The target is a bacterial polymerase beta nucleotidyltransferase domain-containing protein.

Target sequence: MVDSYVETLRANQIRPNSVYLFGSYANGTPRDESDIDVAVVSEDLSGDQIEDQVLLMEHRWDVDLRIEPHAFRPEDFTPDNPWAAEIMRTGVRIV

Starting minibinder: SKNRKIEFLLNKLETQFREYKAEGFEIAEDDFKEFLKEFLSVMSPKEAYTLLEALFSVIKNGKDKDPEEREKLIDEAKDKLKKILEKRLNQ

Predicted structure:
């Protein structure tokens, strides 16, 4: 499922530098209505949080609407960023 | 199953709105309904619900939970949505 999401992004010219699954699905504690948290790191993202979120959410339509994407440009996904560091620490790298 | 997907997005959006209100954000329910109505006048339910869900997701899942930075993010998101709406109305 997340692999299909990544393939959909690539087919739409959003080529991830890396992708992390994190949150409840990464640590095995999902609930019935849990989002599937996916960090997408790509040079193809604009860096505008709203525009990138809309773009990433548009591509979950044919994959799984539970996917909750989190957009990052590579320069923002570093250990100096506490949120990115938490994702790196607790998540599972898919790409 | 397109109608099921649209219903799923609307239900998710309503849930996010309740969480947003519970966190003390200053969007009255009537203002939210008016924004939704305006977007539905110029775009499909799929586009409108996705756009509003993206706004709530950015605000809720933003890394900066400092109240001042969160308020700045909300203001920036509102301005972006208004610009999108204006652009669509002029087309």
């Amino acid at each position: 499922m997340v692999d299909s999401y990544v393939e959909t992004l690539r087919a739409n010219q959003i080529r991830p530098n890396s992708v992390y699954l994190f949150g409840s699905y990464a640590n095995g504690t999902p609930r019935d209505e849990s989002d599937i948290d996916v960090a997408v790191v790509s040079e193809d993202l604009s860096g505008d949080q709203i525009e990138d979120q809309v773009l990433l959410m548009e591509h979950r339509w044919d994959v799984d609407l539970r996917i909750e994407p989190h957009a990052f440009r590579p320069e923002d996904f570093t250990p100096d960023n506490p949120w990115a560091a938490e994702i790196m620490r607790t998540g599972v790298r898919i790409v | 199953s397109k109608n099921r997907k649209i219903e799923f997005l609307l239900n998710k959006l309503e849930t996010q709105f309740r969480e947003y209100k519970a966190e003390g954000f200053e969007i009255a329910e009537d203002d939210f309904k008016e924004f939704l109505k305006e977007f539905l006048s110029v775009m499909s339910p799929k586009e409108a619900y996705t756009l509003l869900e993206a706004l709530f997701s950015v605000i809720k899942n933003g890394k900066d939970k400092d109240p001042e930075e969160r308020e700045k993010l909300i203001d920036e998101a509102k301005d972006k949505l208004k610009k999108i709406l204006e652009k669509r109305l002029n087309q």

All structures and effects on binding here are a model's predictions, presumably reasonable guesses, and none was measured.

## Mutant 1: V58F

Replacing V with F at binder position 58 was predicted to weaken binding greatly. V58, on helix 3, had nestled against the target's Q49, I50 and Q53. The mutant could not be placed reliably on the target, perhaps because the ring needed more room than this spot offered.

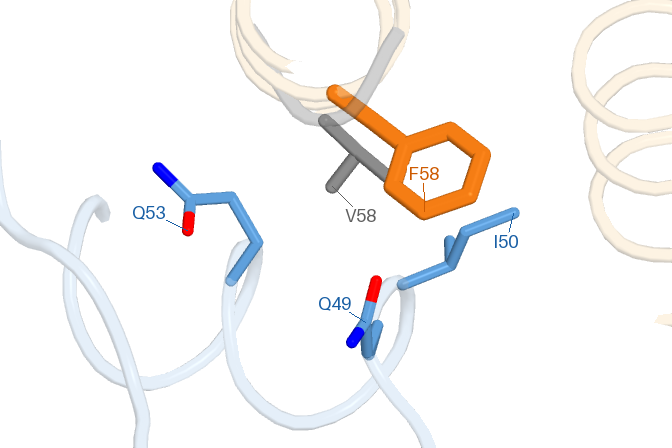
V58F beside target Q49, I50 and Q53, with the old side chain gray, the new one orange and target residues blue. Each close-up shows one of several predicted models, with close polar atoms joined by dashes; the text counts only contacts that most of the models share.

## Mutant 2: E53R

E to R at position 53 likely made a far looser binder than the running best. E53, also on helix 3, had lain against target M57 and formed a salt bridge with R60. No convincing complex emerged, plausibly because that attraction became a repulsion.

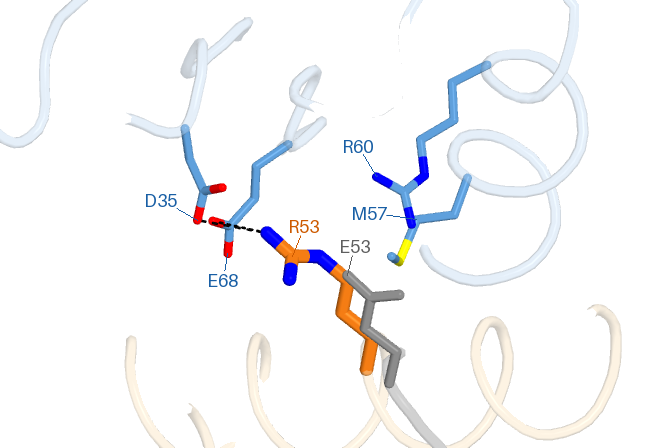
E53R with target D35, M57, R60 and E68.

## Mutant 3: S57T

The predicted interaction benefited from S to T at position 57. On helix 3, serine had touched target Q53 and hydrogen-bonded to E68. Threonine leaned on target M57 instead, and the binder's K12 lost its salt bridge to E68. The added methyl group may have supplied enough nonpolar contact to compensate. This mutant became the running best.

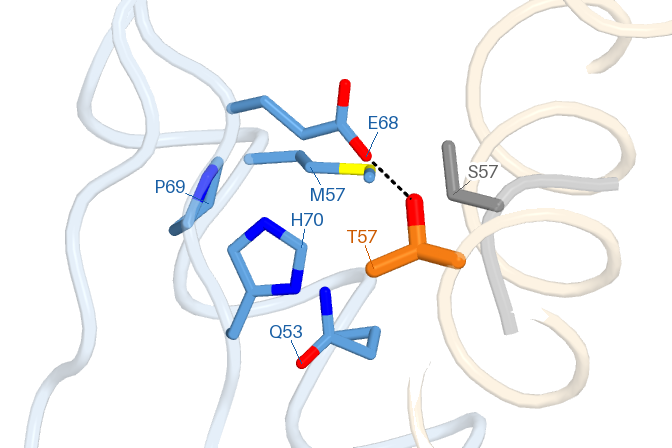
S57T with target Q53, M57, E68, P69 and H70.

## Mutant 4: K65F

Replacing K with F at position 65 left predicted binding about as it was. Neither side chain in this binder loop kept a lasting contact with the target, so the ring apparently had little to contribute. The replacement was not kept.

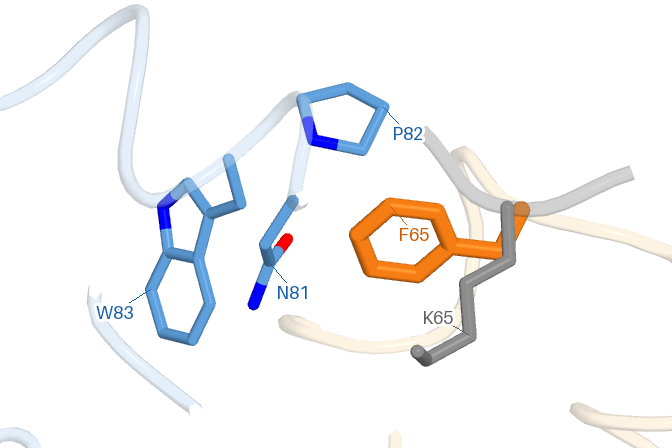
K65F with target N81, P82 and W83.

## Mutant 5: K46W

K to W at position 46 likely made a much looser binder. The helix 3 lysine had rested on target W61, and tryptophan kept that contact while adding E58. The contacts alone did not explain the drop, though a bulky neutral ring may suit this acidic neighborhood less well than a flexible cation.

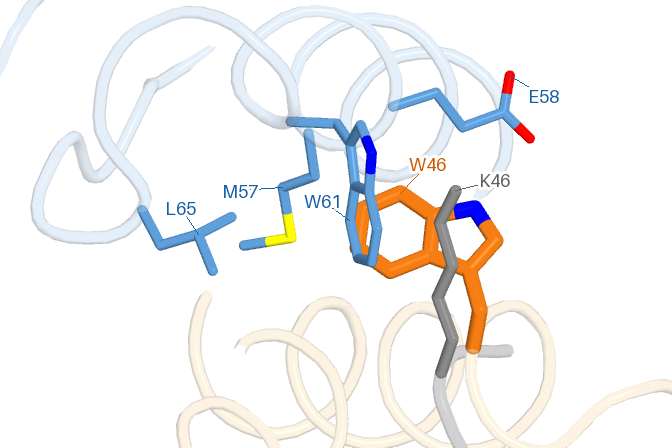
K46W with target M57, E58, W61 and L65.

## Mutant 6: E53Y

The modelled interaction suffered badly from E to Y at position 53, and no dependable binding arrangement was found. Tyrosine might cover target M57, but it cannot replace the salt bridge to R60. Taken with the arginine mutant, this suggested a need for the negative charge, although both replacements also added bulk.

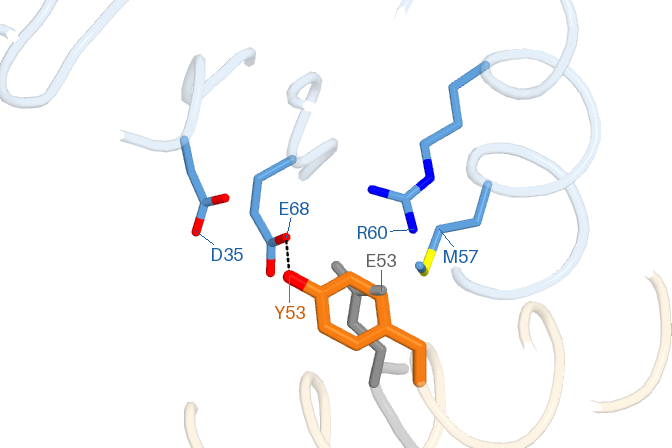
E53Y with target D35, M57, R60 and E68.

## Mutant 7: L73F

Replacing L with F at position 73 had little effect on predicted binding. The helix 4 leucine had only grazed target Q49, whereas phenylalanine settled against it. Covering a polar side chain with a ring seemed to earn little, and the running best stood.

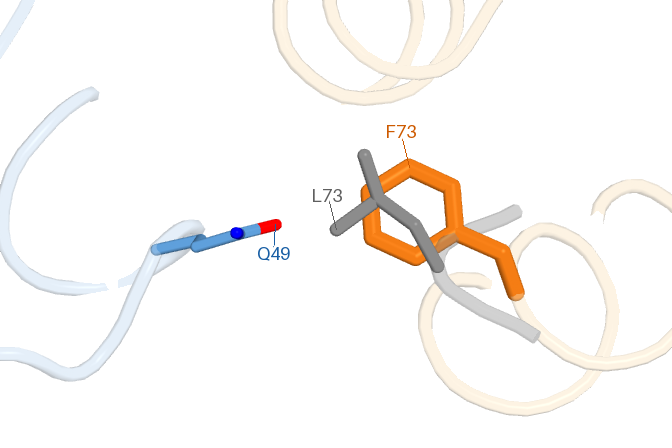
L73F beside target Q49.

## Mutant 8: K12D

K to D at position 12 likely loosened binding drastically. From helix 1, K12 had formed a salt bridge with target D35 and a hydrogen bond to the backbone of L65, despite the like charge of R60 nearby. The mutant's placement was uncertain. Aspartate would be expected to repel D35 and cannot donate that hydrogen bond.

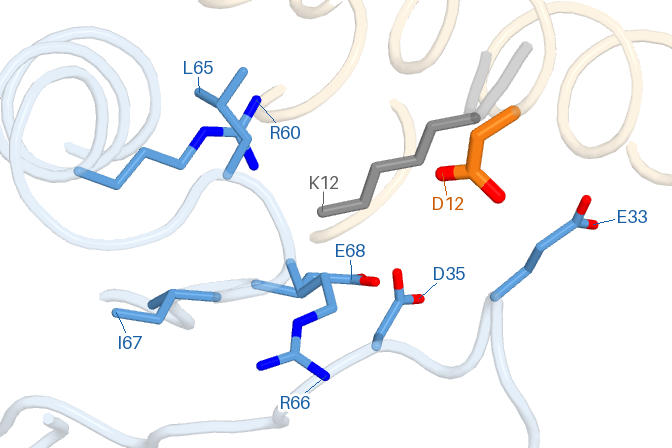
K12D laid onto the earlier design's pose, with target D35, R60, L65 and E68 among the residues drawn.

## Mutant 9: T15S

The predicted interaction was essentially unaffected by T to S at position 15. Neither residue at this helix 1 site engaged the target consistently, so removing a methyl group presumably cost little. The threonine stayed.

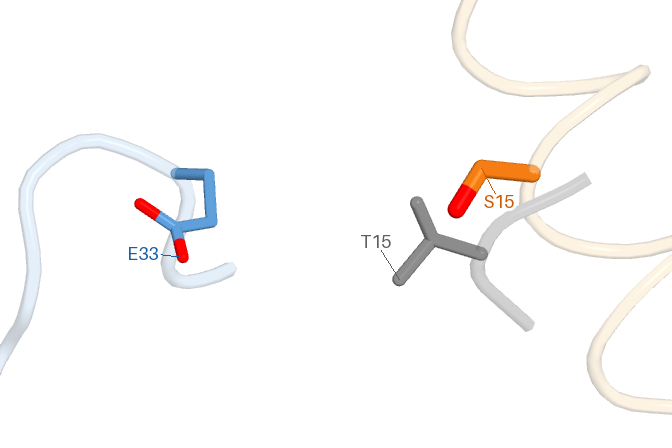
T15S with target E33.

## Mutant 10: K80S

Replacing K with S at position 80 was predicted to strengthen binding. On helix 4, lysine had formed salt bridges with target D48 and E51 and lain against I50 and E51. Serine gave up E51, hydrogen-bonded to D48 and still touched I50.

Elsewhere, binder L51 gained contact with target V54, and binder N61 a hydrogen bond to target W83. Binder E53 no longer sat close to the like charge of target E68, while binder T57 and V58 lost their contacts with target M57 and I50, respectively. Exposed salt bridges are often worth little, and the shorter side chain may have let the helices seat better. This mutant became the running best.

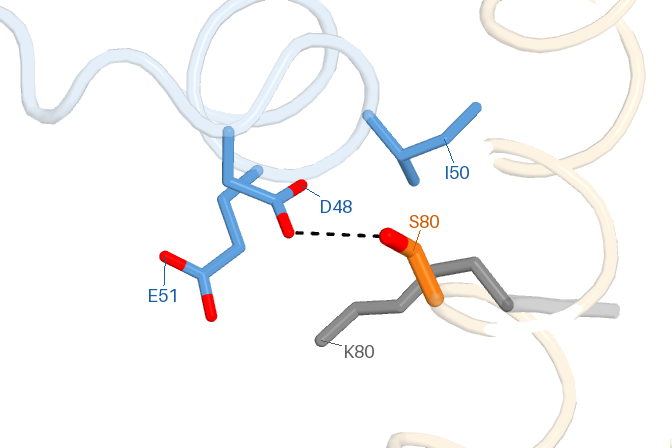
K80S with target D48, I50 and E51.

## Mutant 11: D64P

D to P at position 64 likely made a looser binder than the running best. Neither loop residue held on to the target, but binder L51 came away from target V54, and binder T57 from target H70. Proline restricts the backbone, so it may have acted indirectly by reshaping the loop.

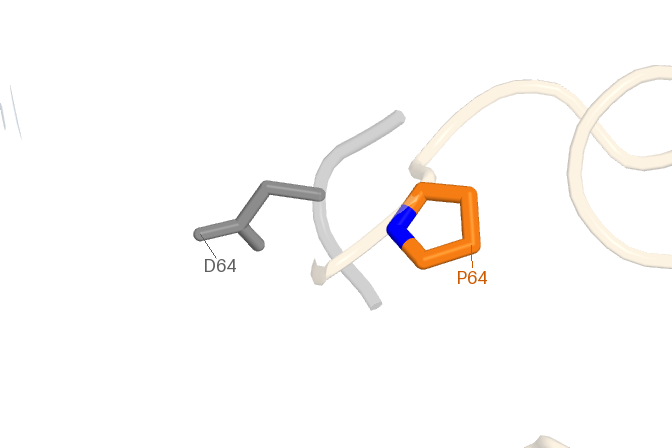
D64P with the old binder laid onto the new pose and no target residue close enough to draw.

## Mutant 12: K46R

The modelled interaction hardly changed with K to R at position 46. Arginine stayed against target W61 and added a salt bridge to E58, while binder L81 lost contact with target I50. Given the tryptophan result, a long, positively charged side chain seemed to suit this site, with no net gain from the new ion pair. Lysine was retained.

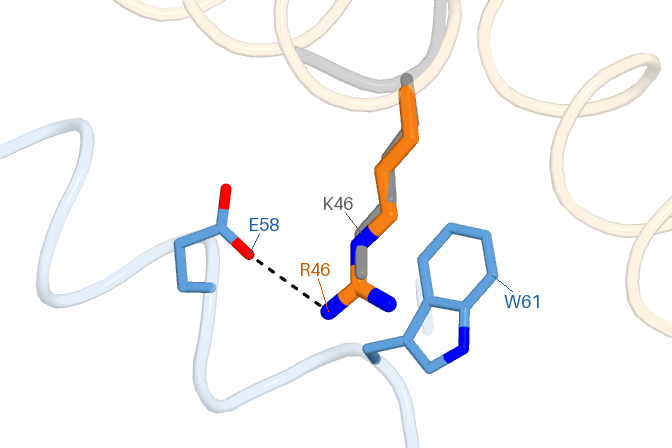
K46R with target E58 and W61.

## Mutant 13: L55F

Replacing L with F at position 55 left predicted binding much the same. In the running best, this helix 3 leucine only brushed target I50, and the ring made fuller contact. Binder A54, T57 and V58 picked up target V54, M57 and I50, respectively, but binder L51 lost V54, and T57 lost H70 and its hydrogen bond to E68. The exchange apparently balanced out, and the replacement was not carried forward.

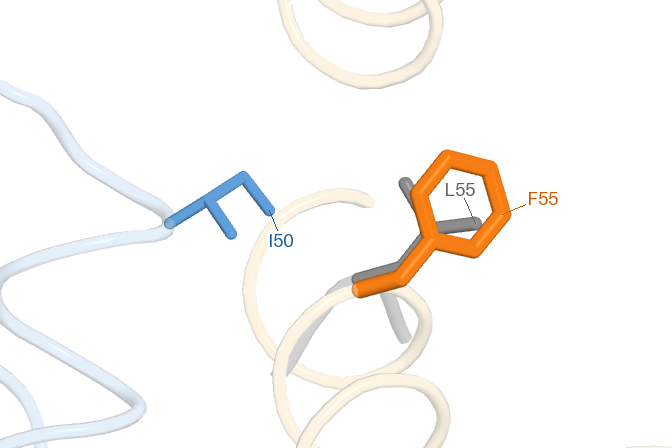
L55F beside target I50.

## Mutant 14: I84F

I to F at position 84 likely made a far looser binder. The helix 4 isoleucine had scarcely reached target I50, and phenylalanine lay against V54 instead. Binder L51 and T57 lost the same contacts as in the previous mutant, so those losses alone could not explain the drop. Binder E53 also came close to target E68 again. Charge repulsion or crowding by the ring may have contributed.

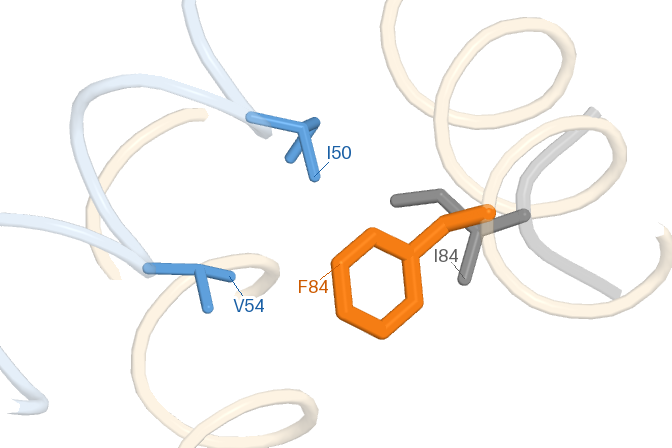
I84F with target I50 and V54.

## Mutant 15: A77V

The predicted interaction suffered heavily from A to V at position 77. Both residues touched target I50 from helix 4. Binder A54 and V58 gained contacts, while L51 and T57 lost the same ones again, leaving no clear explanation. Valine is larger, branched and less comfortable in a helix, so it may have strained a close fit.

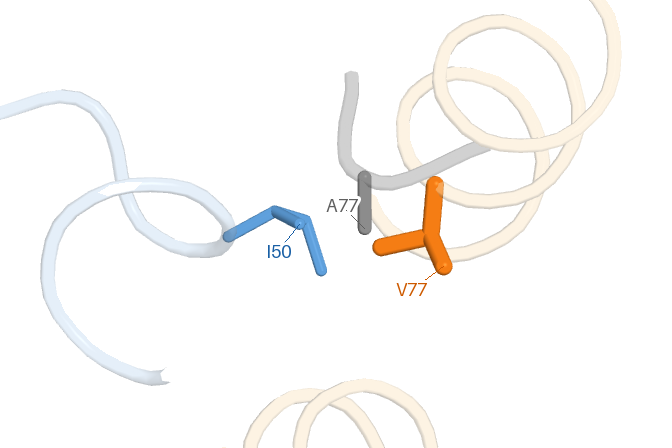
A77V beside target I50.

## Mutant 16: K12I

Replacing K with I at position 12 was predicted to weaken binding severely, leaving no trustworthy pose. Isoleucine can neither pair with target D35 nor hydrogen-bond through its side chain to the L65 backbone. Since a neutral residue also fared badly, the earlier aspartate result probably reflected the loss of lysine's interactions as well as any repulsion.

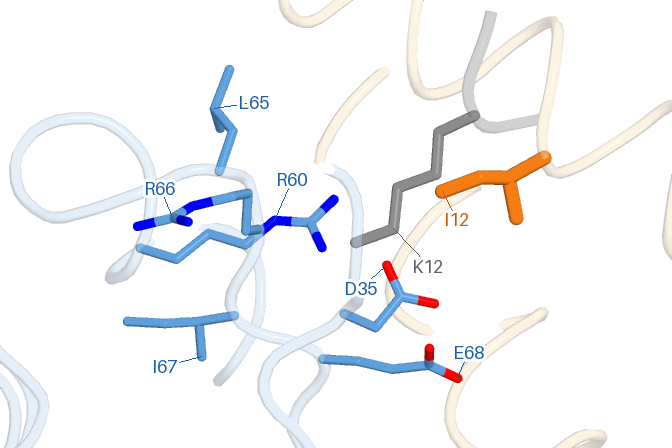
K12I laid onto the earlier design's pose, with target D35, R60, L65 and E68 among the residues drawn.

## Mutant 17: L9S

L to S at position 9 likely gave a much looser binder. From helix 1, leucine had covered target W61 and L65, whereas serine hardly reached W61. Binder I6 gained contact with W61, but binder K12 and N61 lost their hydrogen bonds to the target's L65 backbone and W83. A small polar residue presumably left the hydrophobic patch poorly filled.

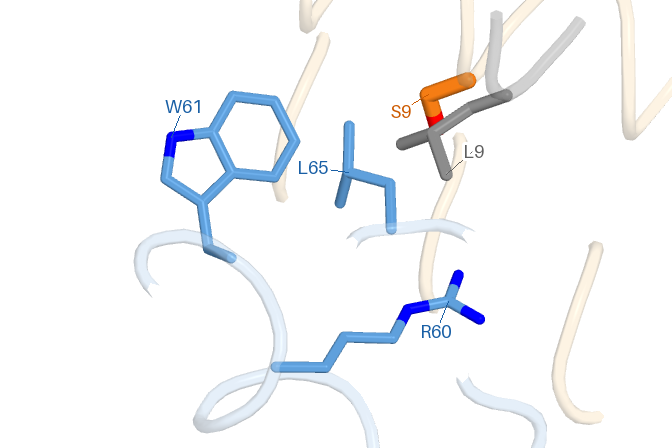
L9S with target R60, W61 and L65.

## Mutant 18: L9I

The modelled interaction deteriorated sharply with L to I at position 9, and the mutant found no reliable seat on the target. Isoleucine matches leucine in size and hydrophobicity but branches nearer the backbone. Filling the space against target W61 and L65 therefore seemed to depend on shape too.

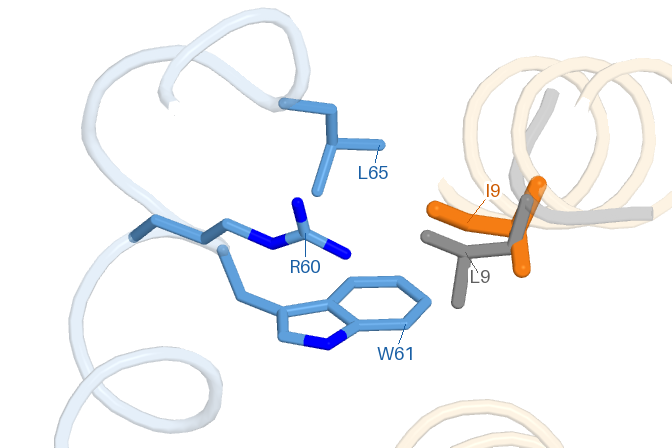
L9I with target R60, W61 and L65.

## What the target wants

The best design overall carried S to T at position 57 and K to S at position 80, and was predicted to bind far better than the start, with a confidently modelled interface.

Final sequence: SKNRKIEFLLNKLETQFREYKAEGFEIAEDDFKEFLKEFLSVMSPKEAYTLLEALFTVIKNGKDKDPEEREKLIDEAKDSLKKILEKRLNQ

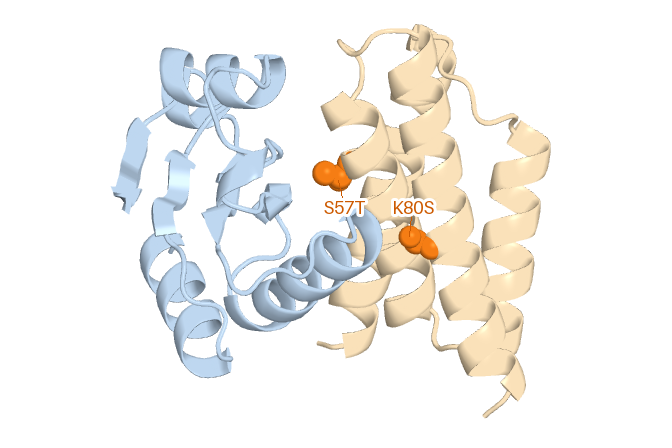
The final complex, with the target pale blue, the binder pale orange and the side chains that differ from the start as orange spheres.

On binder helix 1, the predictions favored leucine at 9 against target W61 and L65, and lysine at 12 to reach target D35 and the L65 backbone. Binder K5 and F8 also lined this patch but were never varied.

On helix 3, they favored a long cation at 46 beside target W61, glutamate at 53 opposite R60, and compact residues at 57 and 58. In the final model, binder T57 touched target Q53 and H70 and hydrogen-bonded to E68, while binder V58 met Q49. The untested binder K60 and N61 added polar links to target E68, H70 and W83.

On helix 4, the predictions favored small side chains near target I50: alanine at 77, and serine at 80 bonding to D48. They argued against aromatic rings at binder positions 46, 53, 58 and 84, removing the charges at 12 and 53, changing the shape at 9, and proline at 64. Rings at 55, 65 and 73 were tolerated but brought no predicted gain.